The binder covered a largely polar surface of a SUKH-3 immunity protein from Bacillales. Target helices supplied most of this patch, with strands and loops completing it, and its side chains included aspartates, glutamates, a short run of serines and several hydrophobic groups.

Target sequence: MIMEDKVLKLLQKAGWLEGRVVDVIQYTEFLDDDGYFVFGSAINFLKEYGGLIIEFENPKRLGSYLKLIIDPIEASSSIFRELSKRYERYCNEPFVIVGEIPLMDMTWYISLSGLFYGGNDDYLICLGDDFYQALNNIITGAVLDVNTVEDE

The starting design was an 89-residue minibinder that met this surface with its second and third helices and the loop between them.

Starting sequence: MSQEKFNEIENILEKLESSKPITHKFYKYAEKALRKVKKRREYGFLTKSSFRTLKYFVKAMKGEKGVSEEQIKLLDELYKILEEEEAKQ

Structure prediction before any mutation:
């Protein structure tokens, strides 16, 4: 057997199993009230991954750990909705907040086209083309495209 | 940031969250701000992004229709604390 997939191991440790489905009504109702357009791929993502806490070693500081918390309600407290609208304008497509890494002060988004982004104030980080790639990039410390999102 | 400052900020936000009369948005902003501060207390610090977000919530609450003089006083006190703590960084 060759090397096992590190992302898969982290997901399974967090409680993910193939076919996982959780109730998302509290998420979708909250997100709608907070002013998000909750599109189908965001709903499907939250049904599979909602509620997971994915803990991993910080690739830039060994011995330190980070948590990705897939909880749009908790994550939305980390950003004012008008600020996250700036990210949508920059990319010219809708986003839904899905989680955060609190120690990095990074909010996580899925876009209408299915891409994943991290937001930190004026910085928008291209995390990956799907959740697996985004998670792999973060846990390996990959160099990511960081964009400064202008006020306006 | 000291535990005493976290206590001060949370106390003001709790008063705002329970104050009357308020709009739905006012309550929502107060609740979001309180949740944010409680989350940051677990890590012992506020980031530049955290200060900006909290100050934005304060401004949003002040702009709500029907905000009382007492609520404005609490919001101004909170804003001052946030600016003072940010300046220490």
């Amino acid at each position: 057997m060759i090397m096992e997939d590190k992302v898969l191991k982290l997901l399974q440790k967090a409680g993910w199993l193939e076919g996982r489905v959780v109730d998302v009504i509290q998420y979708t109702e909250f997100l709608d009230d907070d002013g998000y357009f909750v599109f189908g791929s965001a709903i499907n993502f939250l049904k599979e991954y909602g509620g997971l806490i994915i803990e991993f070693e910080n690739p830039k500081r060994l011995g330190s750990y980070l948590k990705l918390i897939i909880d749009p309600i908790e994550a939305s407290s980390s950003i004012f909705r008008e600020l996250s609208k700036r990210y949508e304008r920059y990319c010219n497509e809708p986003f839904v907040i899905v989680g955060e890494i609190p120690l990095m002060d990074m909010t996580w988004y899925i876009s209408l086209s299915g891409l994943f982004y991290g937001g930190n104030d004026d910085y928008l980080i291209c995390l990956g083309d799907d959740f697996y790639q985004a998670l792999n990039n973060i846990i390996t410390g990959a160099v990511l495209d960081v964009n400064t999102v202008e006020d306006e | 940031m000291s535990q005493e400052k976290f206590n001060e900020i949370e106390n003001i936000l709790e008063k705002l969250e329970s104050s009357k009369p308020i709009t739905h948005k006012f309550y929502k902003y107060a609740e979001k701000a309180l949740r944010k501060v409680k989350k940051r207390r677990e890590y012992g610090f506020l980031t530049k992004s955290s200060f900006r977000t909290l100050k934005y919530f304060v401004k949003a609450m002040k702009g709500e229709k029907g905000v009382s003089e007492e609520q404005i006083k609490l919001l101004d006190e909170l804003y001052k604390i946030l600016e003072e703590e940010e300046a220490k960084q």

None of these binders was made or assayed, so all structures and effects on binding are predictions. Each design carried one swap and was compared with the baseline, meaning the best design up to that point.

The first swap, K36->W, replaced a lysine in binder helix 2 that lay against target S77 and S78, hydrogen-bonded to the S78 backbone and formed a salt bridge with D105. It was predicted to be harmful. The model gave no reliable bound arrangement, so new contacts could not be read. A bulky indole was probably a poor match for this polar spot.

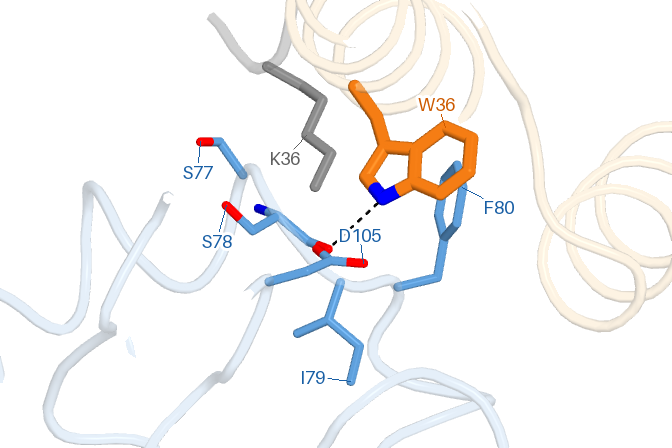
K36->W near target S77, S78 and D105, with the old side chain in gray, the new one in orange and target residues in blue. Only one of the repeated predictions is pictured each time, with dashes for its possible hydrogen bonds; the text follows the consensus of the predictions, so the two can differ.

In the binder's connecting loop, T47 touched target D105 and hydrogen-bonded to it. The prediction for T47->H was harmful, and the binder's placement became uncertain. Histidine can also form hydrogen bonds, but its larger ring may have been unable to put a donor where threonine held its hydroxyl.

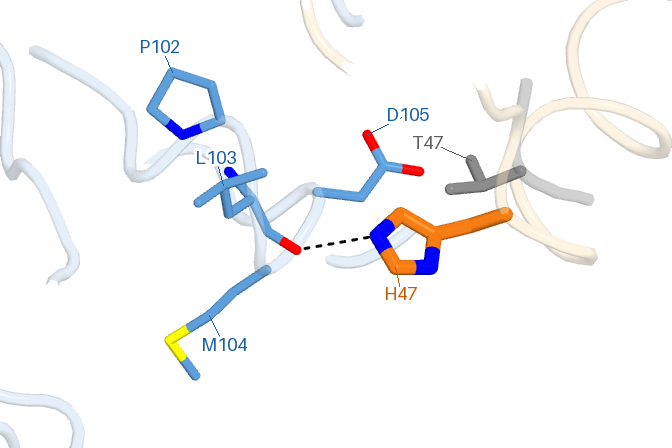
T47->H beside target L103 and D105.

A60->L enlarged a helix 3 alanine that rested on target F80. This swap came out as harmless, with no predicted gain, and was not kept. Leucine found no lasting contact, and binder K39 lost its salt bridge to target E74. Extra hydrophobic bulk seemed to have little to grip here.

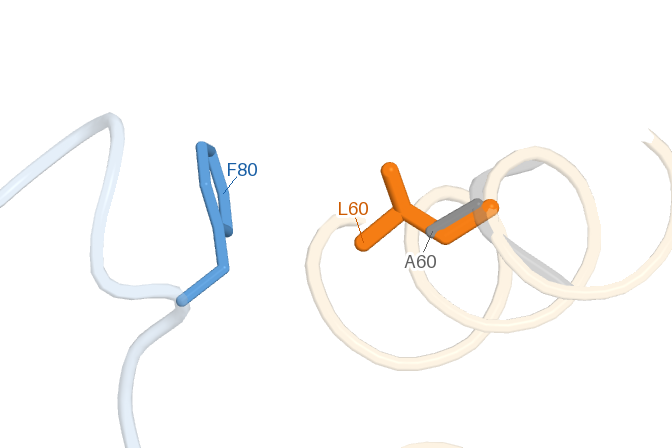
A60->L next to target F80.

Binder R35, in helix 2, leaned on target E74 and S77 and paired its charge with E74. Trimming it with R35->A was predicted to be harmful. No dependable complex emerged, plausibly because a methyl group offers neither the reach nor the charge of arginine.

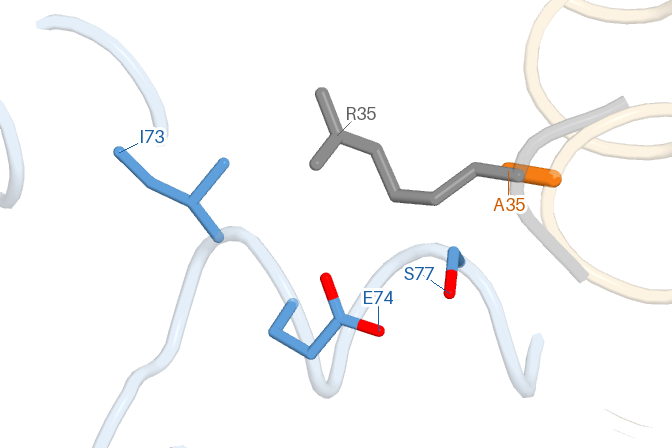
R35->A with target I73, E74 and S77.

F57->L exchanged a helix 3 ring that touched target F80 for a branched hydrophobic side chain. The calculation judged it harmful and could not settle on how the binder sat. Leucine may have packed differently against F80 or within the binder, though there were no trustworthy contacts to show this.

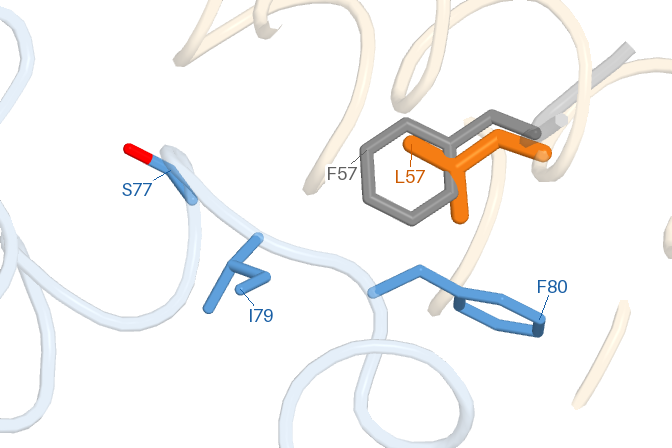
F57->L near target I79 and F80.

R52->I removed a helix 3 arginine that formed salt bridges with target D121 and D122 but also sat near the positive target R86. The predicted effect was harmful, with no well-defined binding position. Attraction to the two aspartates probably outweighed any repulsion from R86, and isoleucine could not replace it.

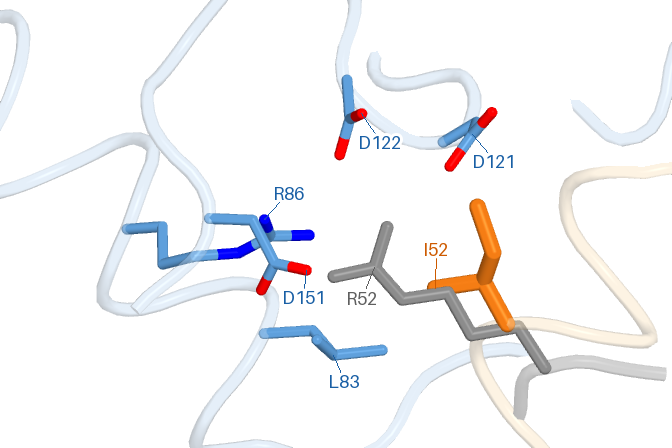
R52->I among target R86, D121, D122 and D151.

K36->R kept the positive charge of the binder lysine that contacted target S77, S78 and D105. This design was also predicted to be harmful, and its docking was unresolved. Charge alone was apparently not enough, and arginine's broad tip, like tryptophan's ring, may have been too large beside the serines.

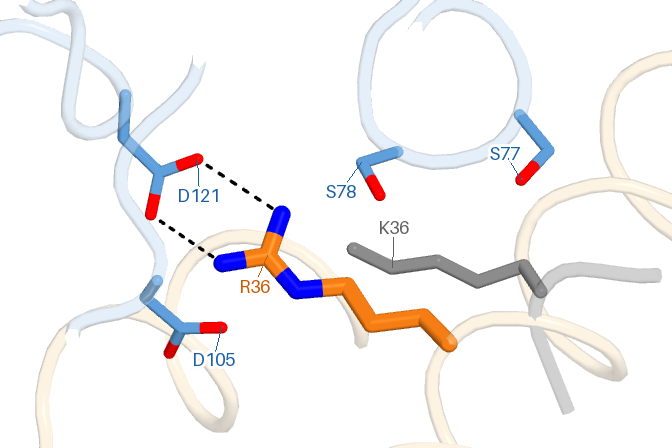
K36->R facing target S77, S78 and D105.

With F57->E, an acid took the place of the binder ring lying against target F80. The swap was predicted to be harmless, and the baseline stayed as it was. Glutamate only grazed F80, while binder K36 and S50 lost their bonds to target D105. The contacts did not explain why glutamate was tolerated where leucine was not.

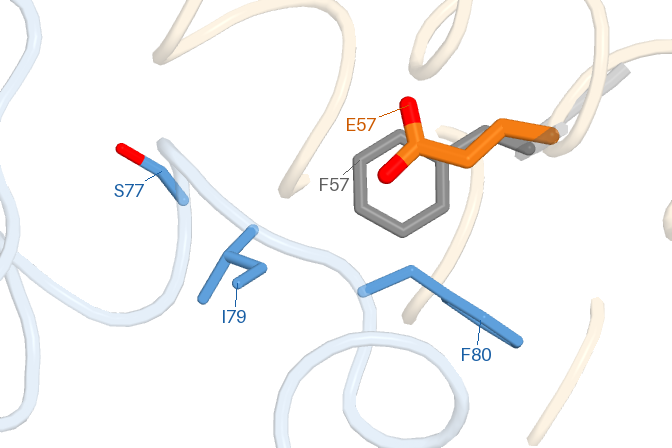
F57->E near target I79 and F80.

The neighboring binder residue, Y56, also rested on target F80. Y56->I registered as harmful in the prediction, leaving no credible bound structure. Isoleucine is shorter, branches close to the backbone and lacks a flat face, so it probably covered F80 less well.

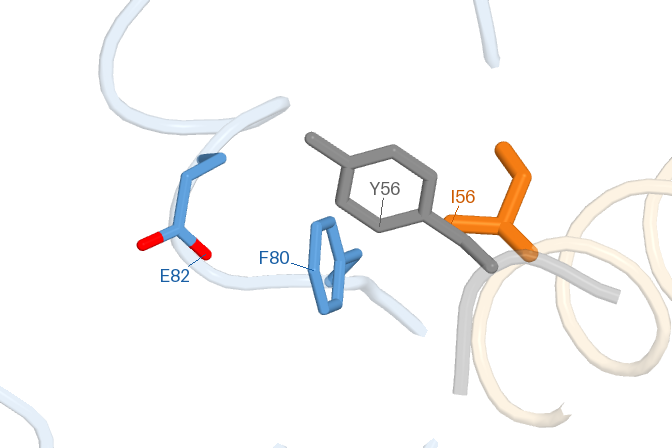
Y56->I with target F80 and E82.

Y27->K changed a helix 2 tyrosine that had no persistent contact with the target. It was predicted to be very helpful, and this design became the baseline. Lysine did not engage the target either, but contacts shifted nearby. Binder Y29 gained a hydrogen bond to target E82, and binder K32 reached target F80 and the I79 backbone. A few contacts disappeared, including the bond from binder H24 to target D33. The benefit was presumably indirect, perhaps arising from how the helices settled or from added positive charge near an acidic target.

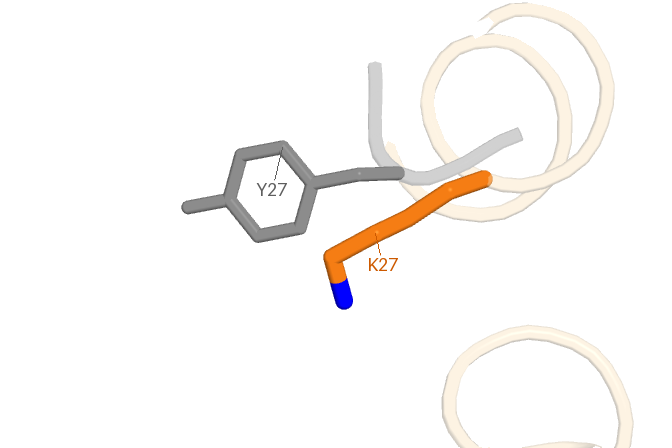
Y27->K, with no target residue close enough to draw.

On that background, P21->G replaced a binder loop proline that likewise had no steady partner on the target. The computed effect was helpful, so G21 joined K27 in the baseline. Glycine made no lasting contact itself, but binder H24 regained its bond to target D33 and binder K28 met target F30, while binder Y29 let go of target F80 and E82. A more flexible loop may have let the start of helix 2 sit closer.

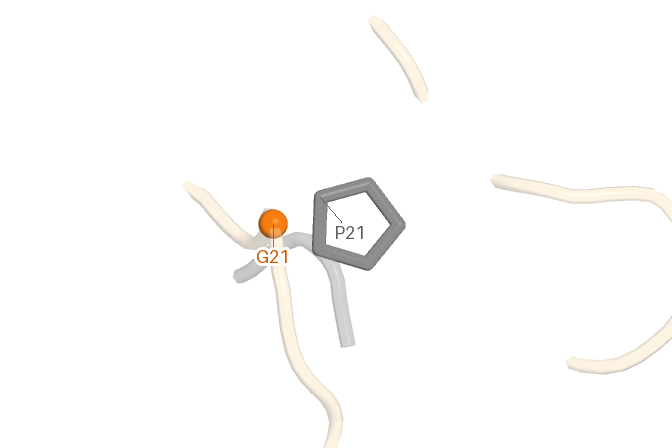
P21->G, with the old binder laid onto the new pose and no target residue near enough to show.

Y56->R put a positive charge where the binder tyrosine now lay against both target F80 and E82. The model rated it very harmful. Arginine formed salt bridges with target D121 and D122, but it left the tyrosine's partners and approached the like charge of target R86. As with isoleucine, losing the ring's packing was a likely cost, and new salt bridges did not make up for it.

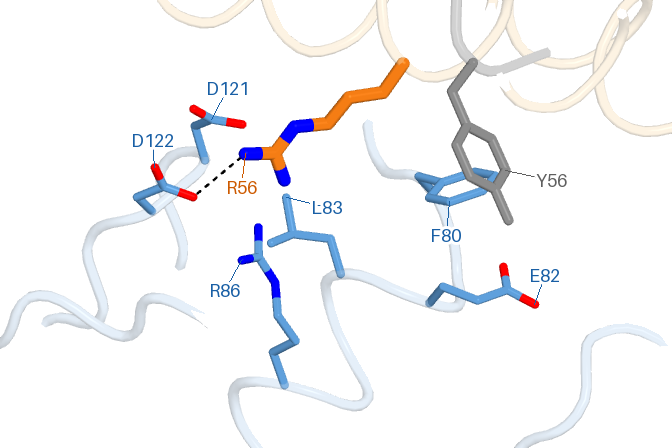
Y56->R amid target F80, E82, R86, D121 and D122.

K36->E reversed the charge of a binder lysine that, in this baseline, touched target S77 and S78 and hydrogen-bonded to S78. This swap was predicted to be very helpful and was carried forward with G21 and K27. Glutamate hydrogen-bonded to both serines. In addition, binder R40 gained a salt bridge to target D105 and contact with P102, and binder T53 bonded to the target S78 backbone. A compact acceptor probably suited the serines better than lysine, arginine or tryptophan, and it may have helped position R40 one helical turn away.

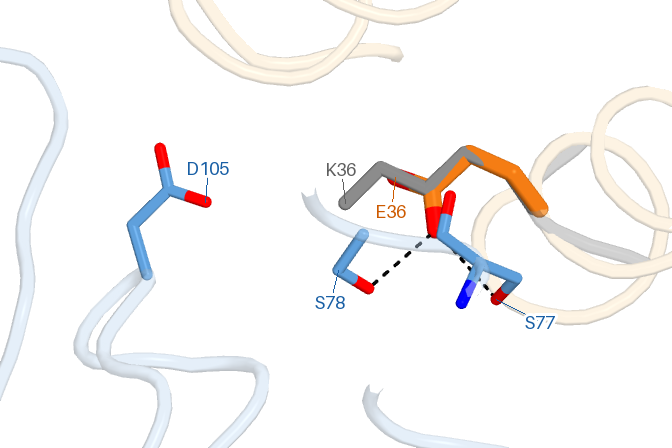
K36->E facing target S77, S78 and D105.

E36->A then cut back the binder glutamate bonded to target S77 and S78. The result was predicted to be harmful. Alanine still touched S77 but made neither hydrogen bond, and binder R40 no longer lay against target P102. This suggested that the carboxylate itself contributed, beyond any benefit of removing lysine.

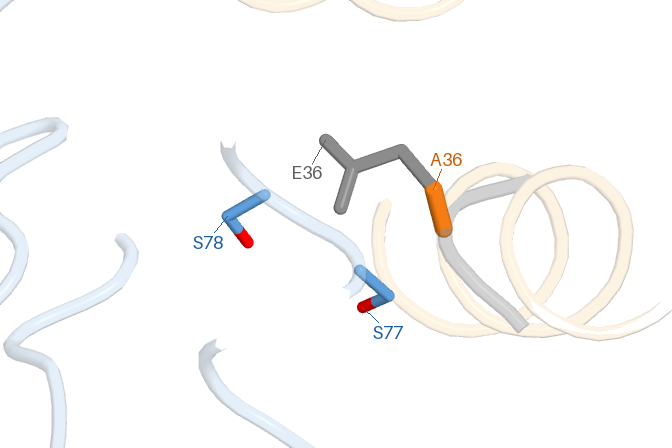
E36->A beside target S77 and S78.

Farther along helix 2, R40 rested on target P102, hydrogen-bonded to its backbone and paired with target D105. For R40->I, the prediction was strongly harmful. Isoleucine kept no stable hold on the target, and a new contact between binder F45 and target L103 did not compensate. Spanning a backbone carbonyl and an aspartate likely called for arginine's length and multiple donors.

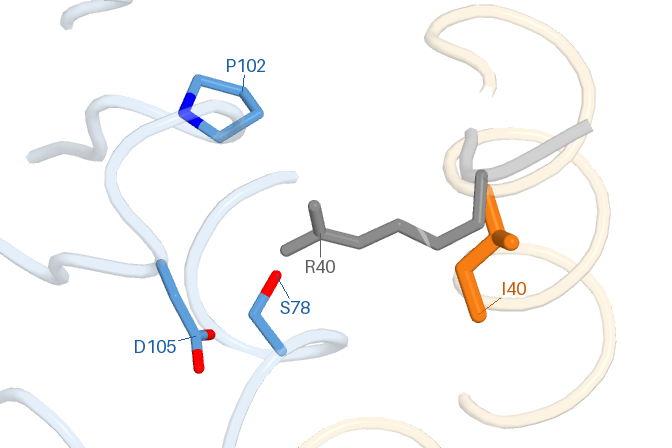
R40->I with target S78, P102 and D105.

K39->L replaced a helix 2 lysine that hydrogen-bonded to target S77, S78 and the E74 backbone and formed a salt bridge with target E100. It was computed to be harmful. Leucine touched only target P102, while binder E36 lost its bond to S77 and sat near the negative E100. The lysine had probably both organized this polar cluster and offset the charges of the two acids.

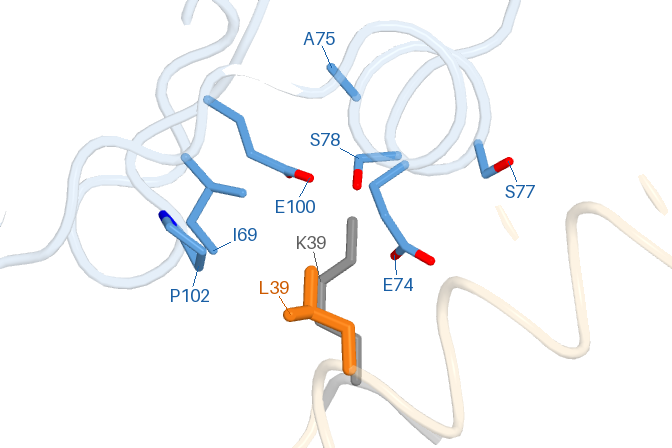
K39->L among target E74, S77, S78, E100 and P102.

K32->Q neutralized a helix 2 lysine whose remaining contact was a salt bridge with target D34. Predicted to be harmless but no improvement, it was not retained. Glutamine bonded to the target S76 backbone and lay against S77, so one polar interaction seemed to stand in for another as other contacts rearranged.

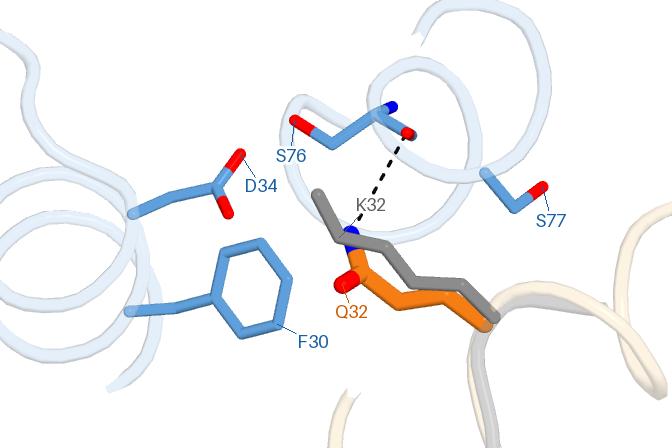
K32->Q near target D34, S76 and S77.

Early in binder helix 3, S49 hydrogen-bonded to target D105. Lengthening it with S49->K was predicted to be harmful. Lysine bonded to target T107 and the backbones of D105 and G119, so a shortage of contacts did not explain the result. Confining a flexible, charged side chain and stripping away its water may have cost more than those bonds returned.

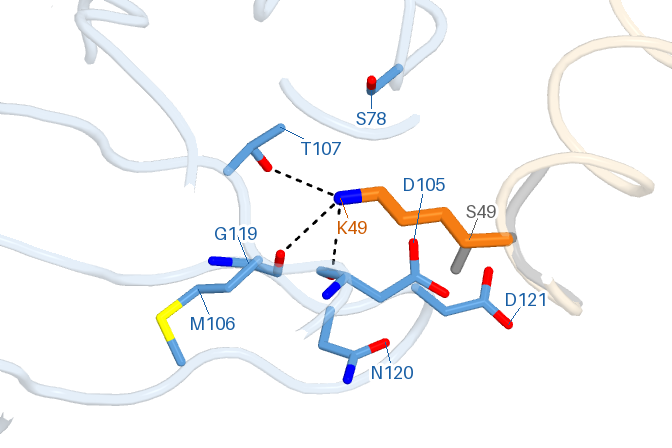
S49->K beside target D105, T107 and G119.

The best design overall combined P21->G, Y27->K and K36->E, and its predicted binding was far better than that of the start.

Final sequence: MSQEKFNEIENILEKLESSKGITHKFKKYAEKALREVKKRREYGFLTKSSFRTLKYFVKAMKGEKGVSEEQIKLLDELYKILEEEEAKQ

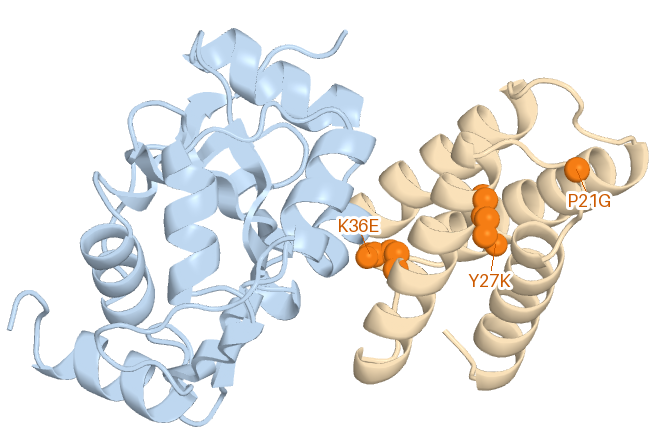
The whole final complex, with the target in pale blue, the binder in pale orange and side chains that differ from the start as orange spheres.

Taken together, the predictions favored a binder that met this target's acids with long, positive side chains at particular places: binder R35 against target E74, K39 against E100, R40 against D105 and the P102 backbone, and R52 against D121, D122 and D151. At binder position 36 they favored glutamate, accepting hydrogen bonds from target S77 and S78. They also preferred the small hydroxyl residues T47 and S49 beside target D105, and the binder's Y56 ring against target F80 and E82. Away from direct contact, glycine at binder position 21 and lysine at 27 were favored. Binder H24 and K28 met the target's D33 and D34 patch, and binder Y43 covered target P102 and L103, but none of these three was varied.

The predictions left some freedom at binder positions 32 and 60 and were mixed at 57. They argued against nonpolar replacements for the four positive anchors, against tryptophan, arginine or alanine at 36, against histidine at 47 or lysine at 49, and against giving up the ring at 56, even in exchange for salt bridges.